A phenylalanine on one helix sat at the heart of this site, with acidic and polar residues nearby and a greasy patch on a neighboring helix. The target was a DUF6572 domain-containing protein from Gammaproteobacteria, possibly just one domain of it, and the binder was an antibody Fv. The structures and binding effects described here may be plausible, but all were computed, not measured.

Target: MSIEQIEVIDAIGIDKETNEVVLTISDHLPWDDEHMFLLQDKLNTYLEFIESEQLNDVYPEALNRSVRINITCAYELSEFAFEFVQNVKNLGVNLTYDVLKS

Starting Fv, numbered sequentially along each chain: VH: QVQLQESGPGLVAPSQSLSITCTVSGFPFPLYIMNWVRQPPGKGLEWLGMILLLDRTFYNSALKSRLSISKDNSKSQVFLKMNSLHTDDTARYYCARLSGFALDYWGQGTTVTVSS VL: DIVLTQSPASLSASVGETVTITCRASGNVRNRVAWYQQKQGKSPQLLVYYASKLADGVPSRFSGSGSGTQYSLKINSLQPDDFGSYYCQHSYSVPPTFGGGTKLEIK

Predicted starting complex, target first:
Amino acid sequence: MSIEQIEVIDAIGIDKETNEVVLTISDHLPWDDEHMFLLQDKLNTYLEFIESEQLNDVYPEALNRSVRINITCAYELSEFAFEFVQNVKNLGVNLTYDVLKS
Amino acid sequence: QVQLQESGPGLVAPSQSLSITCTVSGFPFPLYIMNWVRQPPGKGLEWLGMILLLDRTFYNSALKSRLSISKDNSKSQVFLKMNSLHTDDTARYYCARLSGFALDYWGQGTTVTVSS
Amino acid sequence: DIVLTQSPASLSASVGETVTITCRASGNVRNRVAWYQQKQGKSPQLLVYYASKLADGVPSRFSGSGSGTQYSLKINSLQPDDFGSYYCQHSYSVPPTFGGGTKLEIK
């Protein structure tokens, strides 16, 4: 499962250090305009999942925990992609990313 | 409850410009991709363009030279501007929200008539 | 640009019948197809997304199917409220184009 299946939550887990529920986006794509379109639509799917109480129904361990979205990226973020992530965080979304090492 | 409402000029003369405002509520507007679609009388739907986070825009290639889409996140508004109007631009203009590769909420639309 | 060809352009059917509308894409759209219903004088409304997933509140007599370049909308047991126009759209690439539409009329 990956960013290309925008209707799917790619992974759900608990961050043992922060006690957060982490919803992961698996992002295998190089950074270009098509990728940015996919990422924004994928994020909206995740936010709707969180806001609609579906998360609590599917993953009861999420109840009373903070939720974080993490993007696991195959490619280093472009300047525009980095700015996108910062803008989403500035809008109040708990969003992080990591870049897989090759 | 998601709401979208278009407001436009109604009647516009040829060669002038069209400006339409879409005002939205009920969702975190800055995070969503907004689209403009039009429908000439008795005809089908035509995609005009969309605006993403950070004001990245994409346009219908046939109309790109005449279109401009912008937004104001603080007012939850999306704007469509079209220059150099022709009578063929007479249509009902819709704004719509994109989610899940689909336009899940639409405004009621506003009719623009281009006539001298 | 990916072109969507809807057929038929016009269809007459009676209440209670089952109808199928097709949408053929000029290239593989990988199930990123939506279907909209538009009643006379109203805005389009989403019926199906991802080729086969029903939008919230849409009756189960509507169903979508297909893959690759061929997609269908099926309406079982037509009701009086189902008459109107139907459009497919892809969102696989830019521009996310619409099909030409299918007008469904009462026989």
């Amino acid at each position: 499962m990956s960013i290309e299946q925008i209707e799917v939550i790619d992974a759900i887990g608990i961050d043992k250090e922060t006690n957060e529920v982490v919803l992961t986006i698996s992002d295998h794509l190089p950074w270009d305009d098509e990728h940015m379109f996919l990422l924004q639509d994928k994020l909206n799917t995740y936010l709707e999942f969180i806001e609609s109480e579906q998360l609590n129904d599917v993953y009861p361990e999420a109840l009373n925990r903070s939720v974080r979205i993490n993007i696991t990226c195959a490619y280093e973020l472009s300047e525009f992609a980095f700015e996108f992530v910062q803008n989403v965080k500035n809008l109040g979304v708990n969003l992080t990313y990591d870049v897989l090492k090759s | 409850q998601v709401q979208l409402q278009e407001s436009g000029p109604g009647l516009v003369a040829p060669s002038q410009s069209l400006s339409i405002t879409c005002t939205v509520s009920g969702f975190p507007f800055p995070l969503y991709i907004m689209n403009w679609v039009r429908q000439p009388p008795g005809k089908g739907l035509e995609w005009l363009g969309m605006i993403l986070l950070l004001d990245r825009t994409f346009y219908n290639s046939a109309l790109k030279s005449r279109l401009s889409i912008s937004k104001d996140n603080s007012k939850s508004q999306v704007f469509l501007k079209m220059n150099s109007l022709h009578t063929d631009d007479t249509a009902r203009y819709y704004c719509a929200r994109l989610s899940g590769f689909a336009l899940d909420y639409w405004g009621q639309g506003t009719t623009v008539t281009v006539s001298s | 640009d990916i072109v969507l060809t809807q057929s038929p352009a016009s269809l007459s059917a009676s209440v209670g019948e089952t109808v199928t509308i097709t949408c053929r894409a000029s290239g593989n759209v990988r199930n990123r197809v939506a279907w909209y219903q538009q009643k006379q004088g109203k805005s389009p409304q989403l019926l199906v997304y991802y080729a086969s997933k029903l939008a919230d509140g849409v009756p189960s007599r509507f169903s979508g199917s297909g893959s690759g370049t061929q997609y269908s909308l099926k309406i079982n047991s037509l009701q009086p409220d189902d008459f109107g126009s139907y459009y497919c759209q892809h969102s696989y690439s830019v521009p996310p184009t619409f099909g030409g539409g299918t007008k469904l009329e009462i026989k």

That phenylalanine, target Phe37, was surrounded by the heavy CDRs. Heavy CDR-H1 and CDR-H2 also covered the greasy patch from target Phe80 to Val93, while the light chain reached the target's N-terminal loop.

## Mutant 1: heavy F101G

With heavy F101G, computed binding went up sharply, making this the current lead. Heavy Phe101 in CDR-H3 had rested against target Ile6, Phe37 and Leu38. Glycine kept only the backbone hydrogen bond to target Asp41. Light Val94 gained contact with target Phe37, and light Arg32 lost its hydrogen bond to the target Glu4 backbone. Removing the ring may have let the light chain settle differently in this background, but the contacts hardly explained so large a gain.

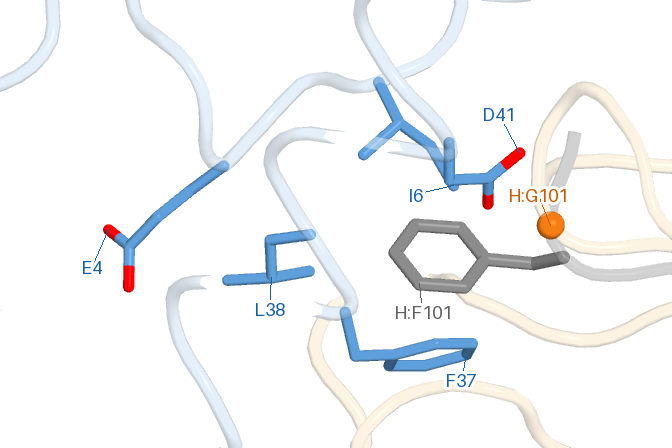
Heavy F101G near target Ile6, Phe37, Leu38 and Asp41, with the old side chain gray, the new one orange and target residues blue. These views use one predicted model apiece and draw its polar contacts as dashes; the text follows the consensus of the predictions, so the two can differ.

## Mutant 2: heavy L52Q

Heavy L52Q ranked level with the current lead and was dropped. In CDR-H2, leucine's packing against target Phe37 and Gln40 gave way to hydrogen bonds with Gln40 and the target Met36 backbone. Light Arg32 also regained its bond to target Glu4. The polar gains apparently just paid for the lost packing.

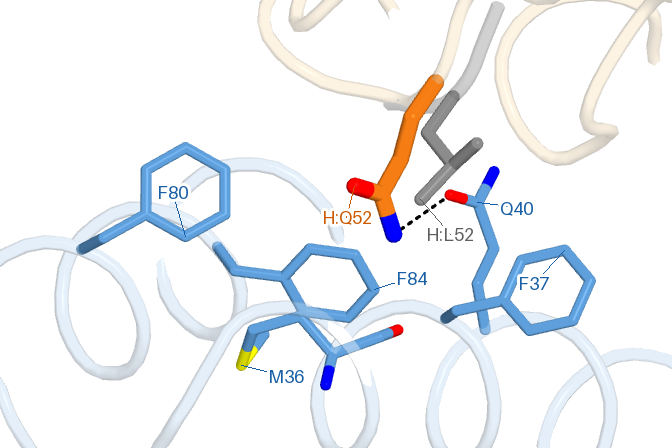
Heavy L52Q with target Met36, Phe37 and Gln40.

## Mutant 3: heavy Y32L

The modelled interaction held steady with heavy Y32L, which was not kept. The CDR-H1 tyrosine had contacted target Asn44 and Glu48, hydrogen bonding to the latter, whereas leucine only grazed Gln40 and Asn44. Heavy Leu31 lost some hydrophobic contacts too. New packing by heavy Phe27 on target Glu48 and heavy Ile33 on target Asp41 may have compensated.

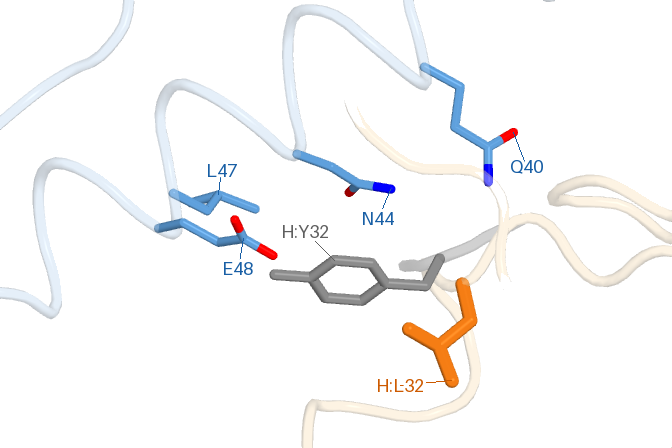
Heavy Y32L with target Gln40, Asn44 and Glu48.

## Mutant 4: heavy S99L

Heavy S99L outperformed the current lead in silico and replaced it. The CDR-H3 serine had hydrogen bonded to target Glu48. Leucine instead lay against target Asn44 and Glu48, while heavy Leu31 lost contact with target Leu47. Even polar side chains offer carbon to pack against, and covering it was probably worth more than a hydrogen bond competing with water.

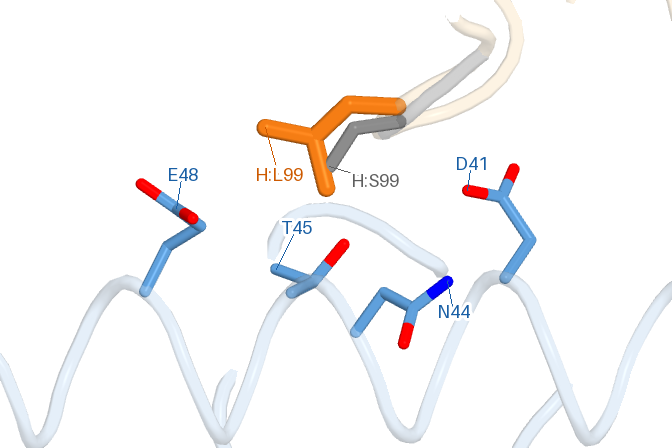
Heavy S99L with target Asn44 and Glu48.

## Mutant 5: heavy L31W and L99K

Pairing heavy L31W with L99K made the modelled interaction much weaker, so both were discarded. Tryptophan retained the leucine's CDR-H1 contacts and added target Leu47. Lysine formed a salt bridge with target Glu48 but gave up Asn44. Nearby, heavy Pro30 came off target Leu91, and heavy Leu53 off target Asn87. The bulky ring may have displaced its neighbors, or lysine may have been costly to desolvate; neither edit was tested alone.

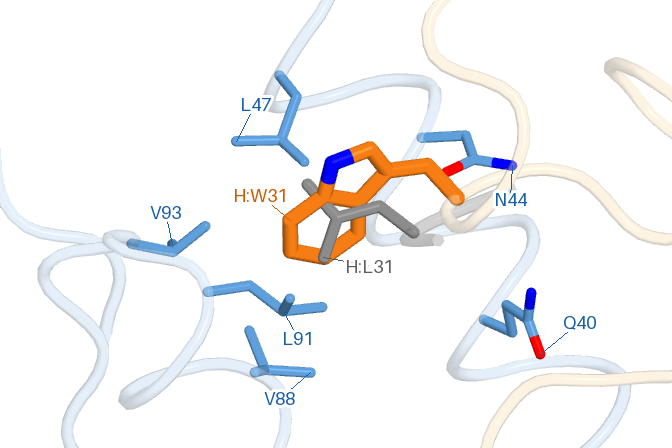
Heavy L31W with target Leu47, Val88, Leu91 and Val93.

## Mutant 6: heavy P28S

Heavy P28S left computed binding about where it was and was not adopted. Neither residue made lasting target contact from this CDR-H1 position, and heavy Leu31 losing target Val88 carried no evident cost.

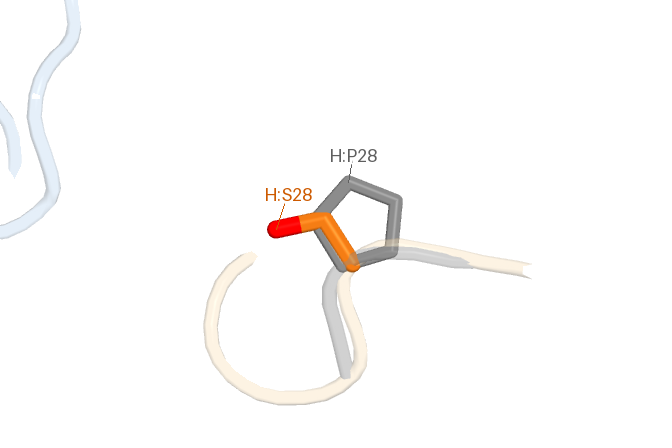
Heavy P28S, with no target residue close enough to draw.

## Mutant 7: heavy G100A

The ranking did not shift appreciably for heavy G100A, so the current lead stayed. Both residues bonded to target Asp41 through the CDR-H3 backbone, and the added methyl found no new partner.

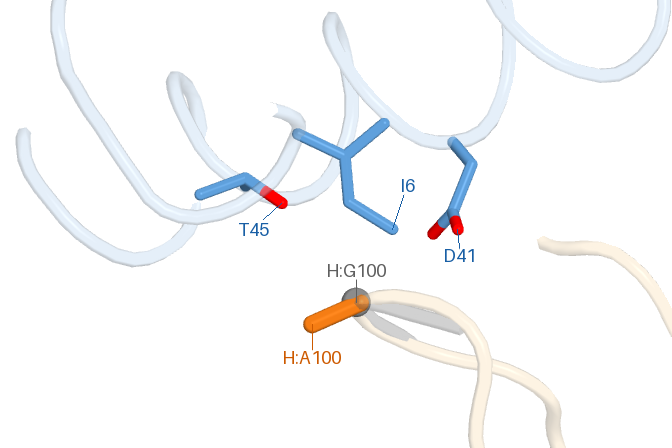
Heavy G100A with target Ile6, Asp41 and Thr45.

## Mutant 8: heavy G100A and light P95S

Heavy G100A together with light P95S ranked higher, and both entered the current lead. Alanine again kept the bond to target Asp41, and light position 95 in CDR-L3 made no steady target contact before or after. Yet light Arg32 now packed against target Leu38, light Tyr50 against Ile6, and light Val94 against Asp33. Since G100A alone had been neutral, P95S likely mattered, by itself or in combination. Removing proline's backbone constraint may have helped the light chain fit.

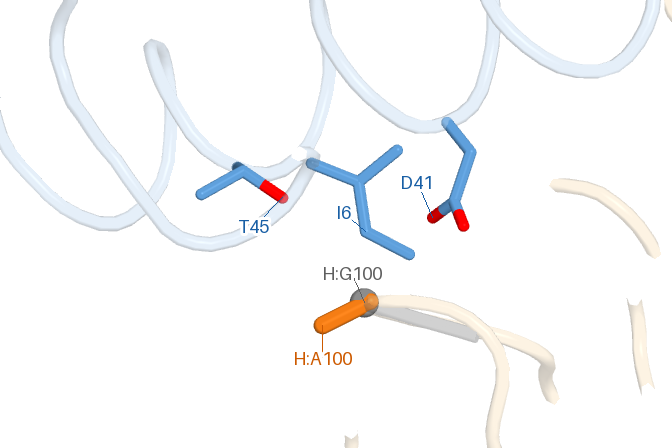
Heavy G100A with target Ile6, Asp41 and Thr45.

## Mutant 9: heavy A100K and light Y92D

Combining heavy A100K and light Y92D made little difference in silico, and neither was retained. Lysine preserved the backbone bond to target Asp41 and reached target Glu7 and Thr45, though without a salt bridge. In CDR-L3, aspartate merely brushed target Glu34, as tyrosine had.

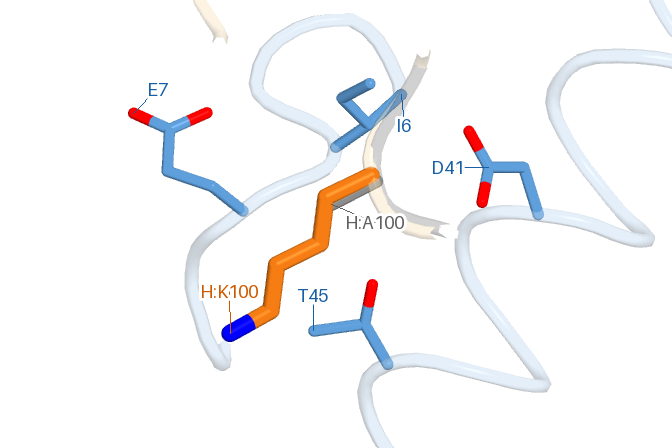
Heavy A100K with target Glu7, Asp41 and Thr45.

## Mutant 10: heavy A100G and G101F

Heavy A100G plus G101F ranked alongside the current lead, which stood. These reversions restored the ring's packing on target Ile6, Phe37 and Leu38, and both backbone bonds to Asp41 survived. Light Arg32 lost target Leu38, and light Val94 lost a backbone hydrogen bond to target Glu34. The ring seemed to trade off against light-chain contacts, so glycine's earlier advantage probably depended on the surrounding sequence.

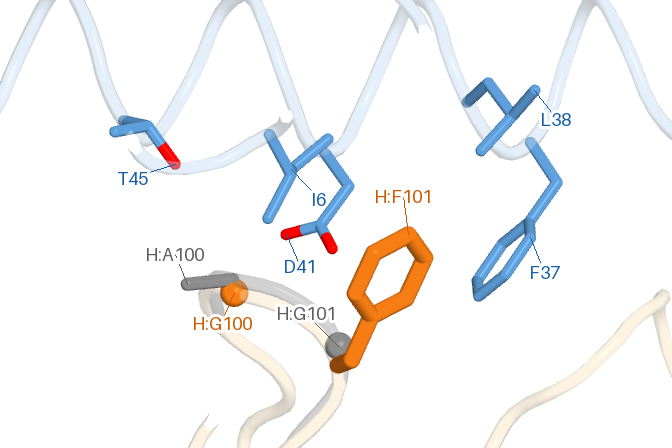
Heavy A100G and G101F with target Ile6, Phe37, Leu38 and Asp41.

## Mutant 11: heavy L31N and L54F

Computed binding went down with heavy L31N and L54F, and the pair was rejected. Asparagine kept the backbone bonds to target Gln40 and Asn44 and touched Leu47, but abandoned Val88, Leu91 and Val93. In CDR-H2, phenylalanine reached target Val88 and Leu91 while leaving Phe80 and Glu83. As in mutant 5, heavy Pro30 lost target Leu91 and heavy Leu53 lost target Asn87. Poorer coverage of the greasy patch was a plausible cause, though the two edits could not be separated.

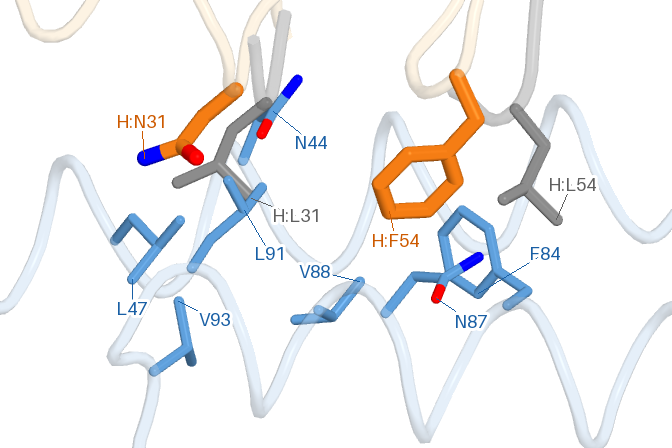
Heavy L31N and L54F with target Leu47, Phe84, Val88, Leu91 and Val93.

## Mutant 12: heavy Y32M

Heavy Y32M performed much like the current lead in silico and was set aside. Methionine only skimmed target Gln40 and Asn44, forfeiting the hydrogen bond to Glu48, and heavy Leu31 lost target Val88 and Val93. The contacts did not explain the tolerance, but as with Y32L, the tyrosine appeared dispensable.

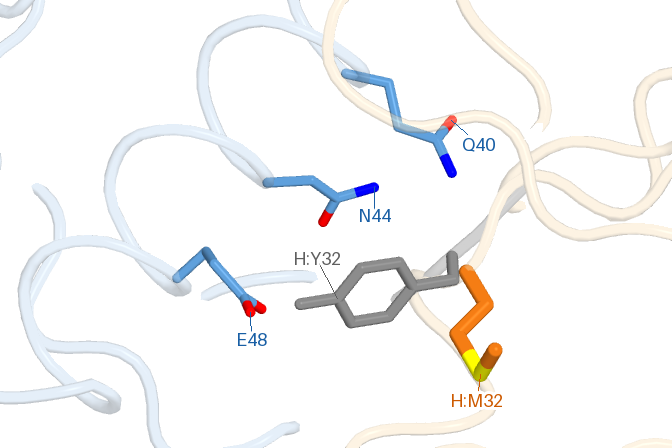
Heavy Y32M with target Gln40, Asn44 and Glu48.

## Mutant 13: light R30H

After light R30H, the modelled interaction was about as strong, and the current lead remained. The CDR-L1 arginine had scarcely reached target Glu4, so little was at stake when histidine made no steady contact.

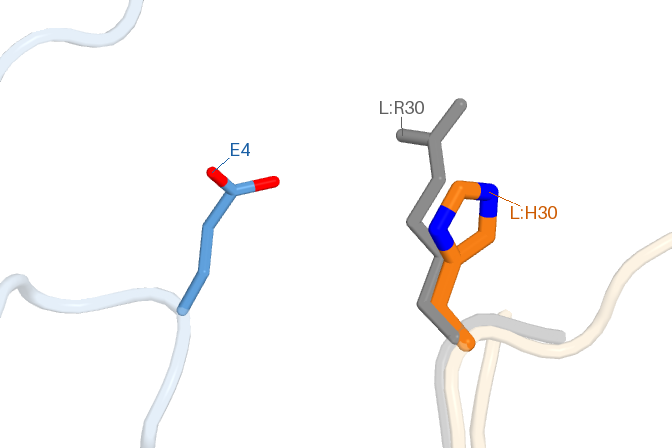
Light R30H near target Glu4.

## Mutant 14: light Y49S

Light Y49S ranked about the same and was not carried forward. This framework tyrosine's glancing contact with target Glu7 disappeared, as did the packing of light Lys53 on Glu7, suggesting that this edge contributed little.

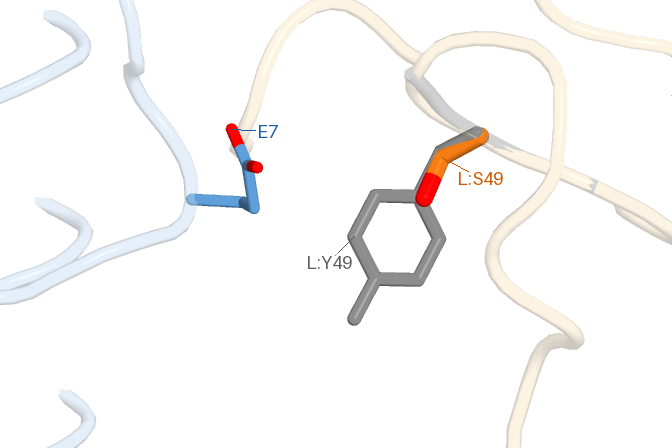
Light Y49S near target Glu7.

## Mutant 15: light R32K

Computed binding hardly moved with light R32K, so arginine stayed. It had packed against target Leu38 from CDR-L1, while lysine kept the charge but only brushed target Glu4 and Leu38. Light Tyr50 also lost target Ile6, and light Lys53 lost target Glu7. These peripheral contacts seemed to count for little.

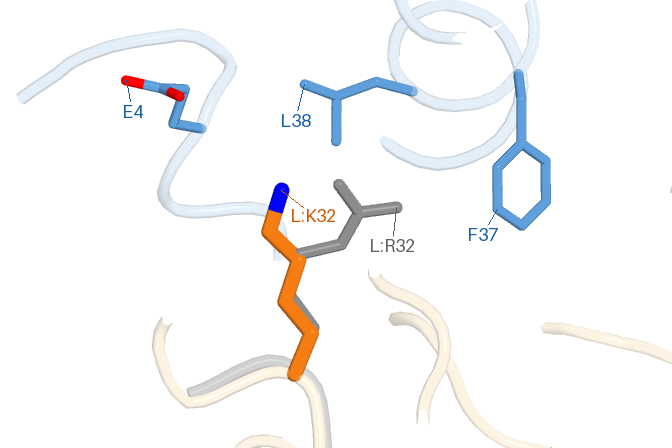
Light R32K with target Glu4, Phe37 and Leu38.

## Mutant 16: light R32V and V94I

Light R32V with V94I matched the current lead in silico without displacing it. Valine left target Leu38 and just grazed Ile6, and light Lys53 again lost target Glu7. Isoleucine, branched and hydrophobic like the valine it replaced, preserved the packing on target Asp33, Glu34 and Phe37 and the backbone bond to Glu34.

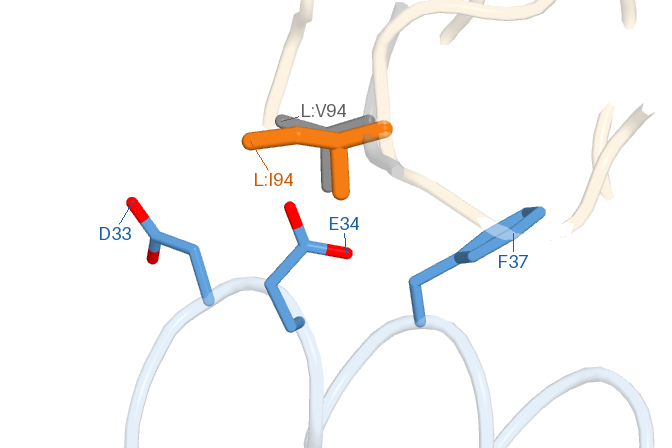
Light V94I with target Asp33, Glu34 and Phe37.

## Mutant 17: heavy F58Y and light S91P

Heavy F58Y and light S91P together underperformed in silico and were dropped. In CDR-H2, tyrosine swapped packing on target Asp33 for a hydrogen bond. In CDR-L3, proline had only marginal contact with target Phe37, like serine. Light Tyr92 gained target Ile6 and Leu38, but light Arg32 lost Leu38, heavy Leu31 lost target Val93, and heavy Leu52 lost target Gln40. Either the new hydroxyl or a stiffer loop could have disturbed the fit.

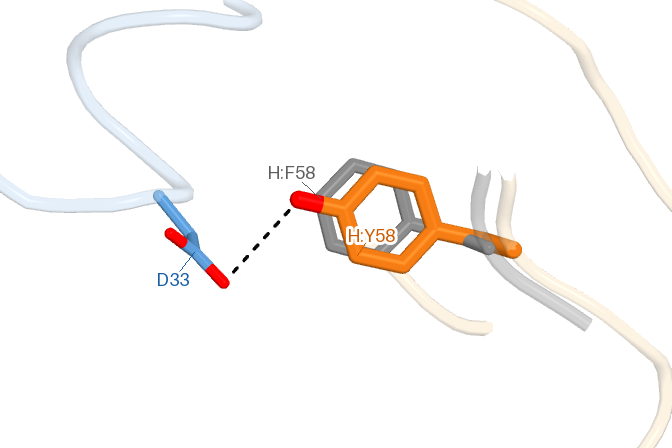
Heavy F58Y with target Asp33.

## The overall best design

Mutant 8 finished on top, carrying heavy S99L, G100A and F101G plus light P95S. It ranked far higher than the start, with a confidently predicted interface.

Final sequence: VH: QVQLQESGPGLVAPSQSLSITCTVSGFPFPLYIMNWVRQPPGKGLEWLGMILLLDRTFYNSALKSRLSISKDNSKSQVFLKMNSLHTDDTARYYCARLLAGALDYWGQGTTVTVSS VL: DIVLTQSPASLSASVGETVTITCRASGNVRNRVAWYQQKQGKSPQLLVYYASKLADGVPSRFSGSGSGTQYSLKINSLQPDDFGSYYCQHSYSVSPTFGGGTKLEIK

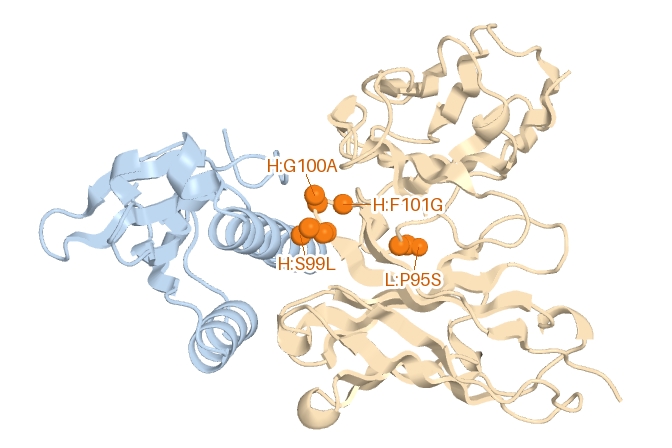
The final complex, with the target pale blue, the binder pale orange and side chains that differ from the start as orange spheres.

## What this target wanted

The predictions favored hydrophobic cover for target Phe37, supplied by heavy Ile33, Met50, Leu52 and Leu98 and light Val94, although glutamine was tolerated at heavy 52. They also favored keeping leucines at heavy 31, 53 and 54 over the greasy patch, and leucine over serine at heavy 99, against target Asn44 and Glu48.

The polar anchors were largely backbone hydrogen bonds, from heavy 31 and 53 to target Gln40, heavy 31 to Asn44, and heavy 100 and 101 to Asp41. Heavy Arg56 and Arg97 formed salt bridges with target Asp33 and Glu48, but were never varied. Glycine at heavy 101 and serine at light 95 accompanied better predicted binding and new light-chain contacts, though glycine's benefit appeared to depend on context.

Heavy 28, 32 and 100 and light 30, 32 and 49 tolerated the substitutions tried. The predictions argued against pairing a bulky or polar heavy 31 with lysine at heavy 99 or phenylalanine at heavy 54, respectively, and against heavy Tyr58 with light Pro91. They gave little reason to trade close packing for an extra hydrogen bond or salt bridge.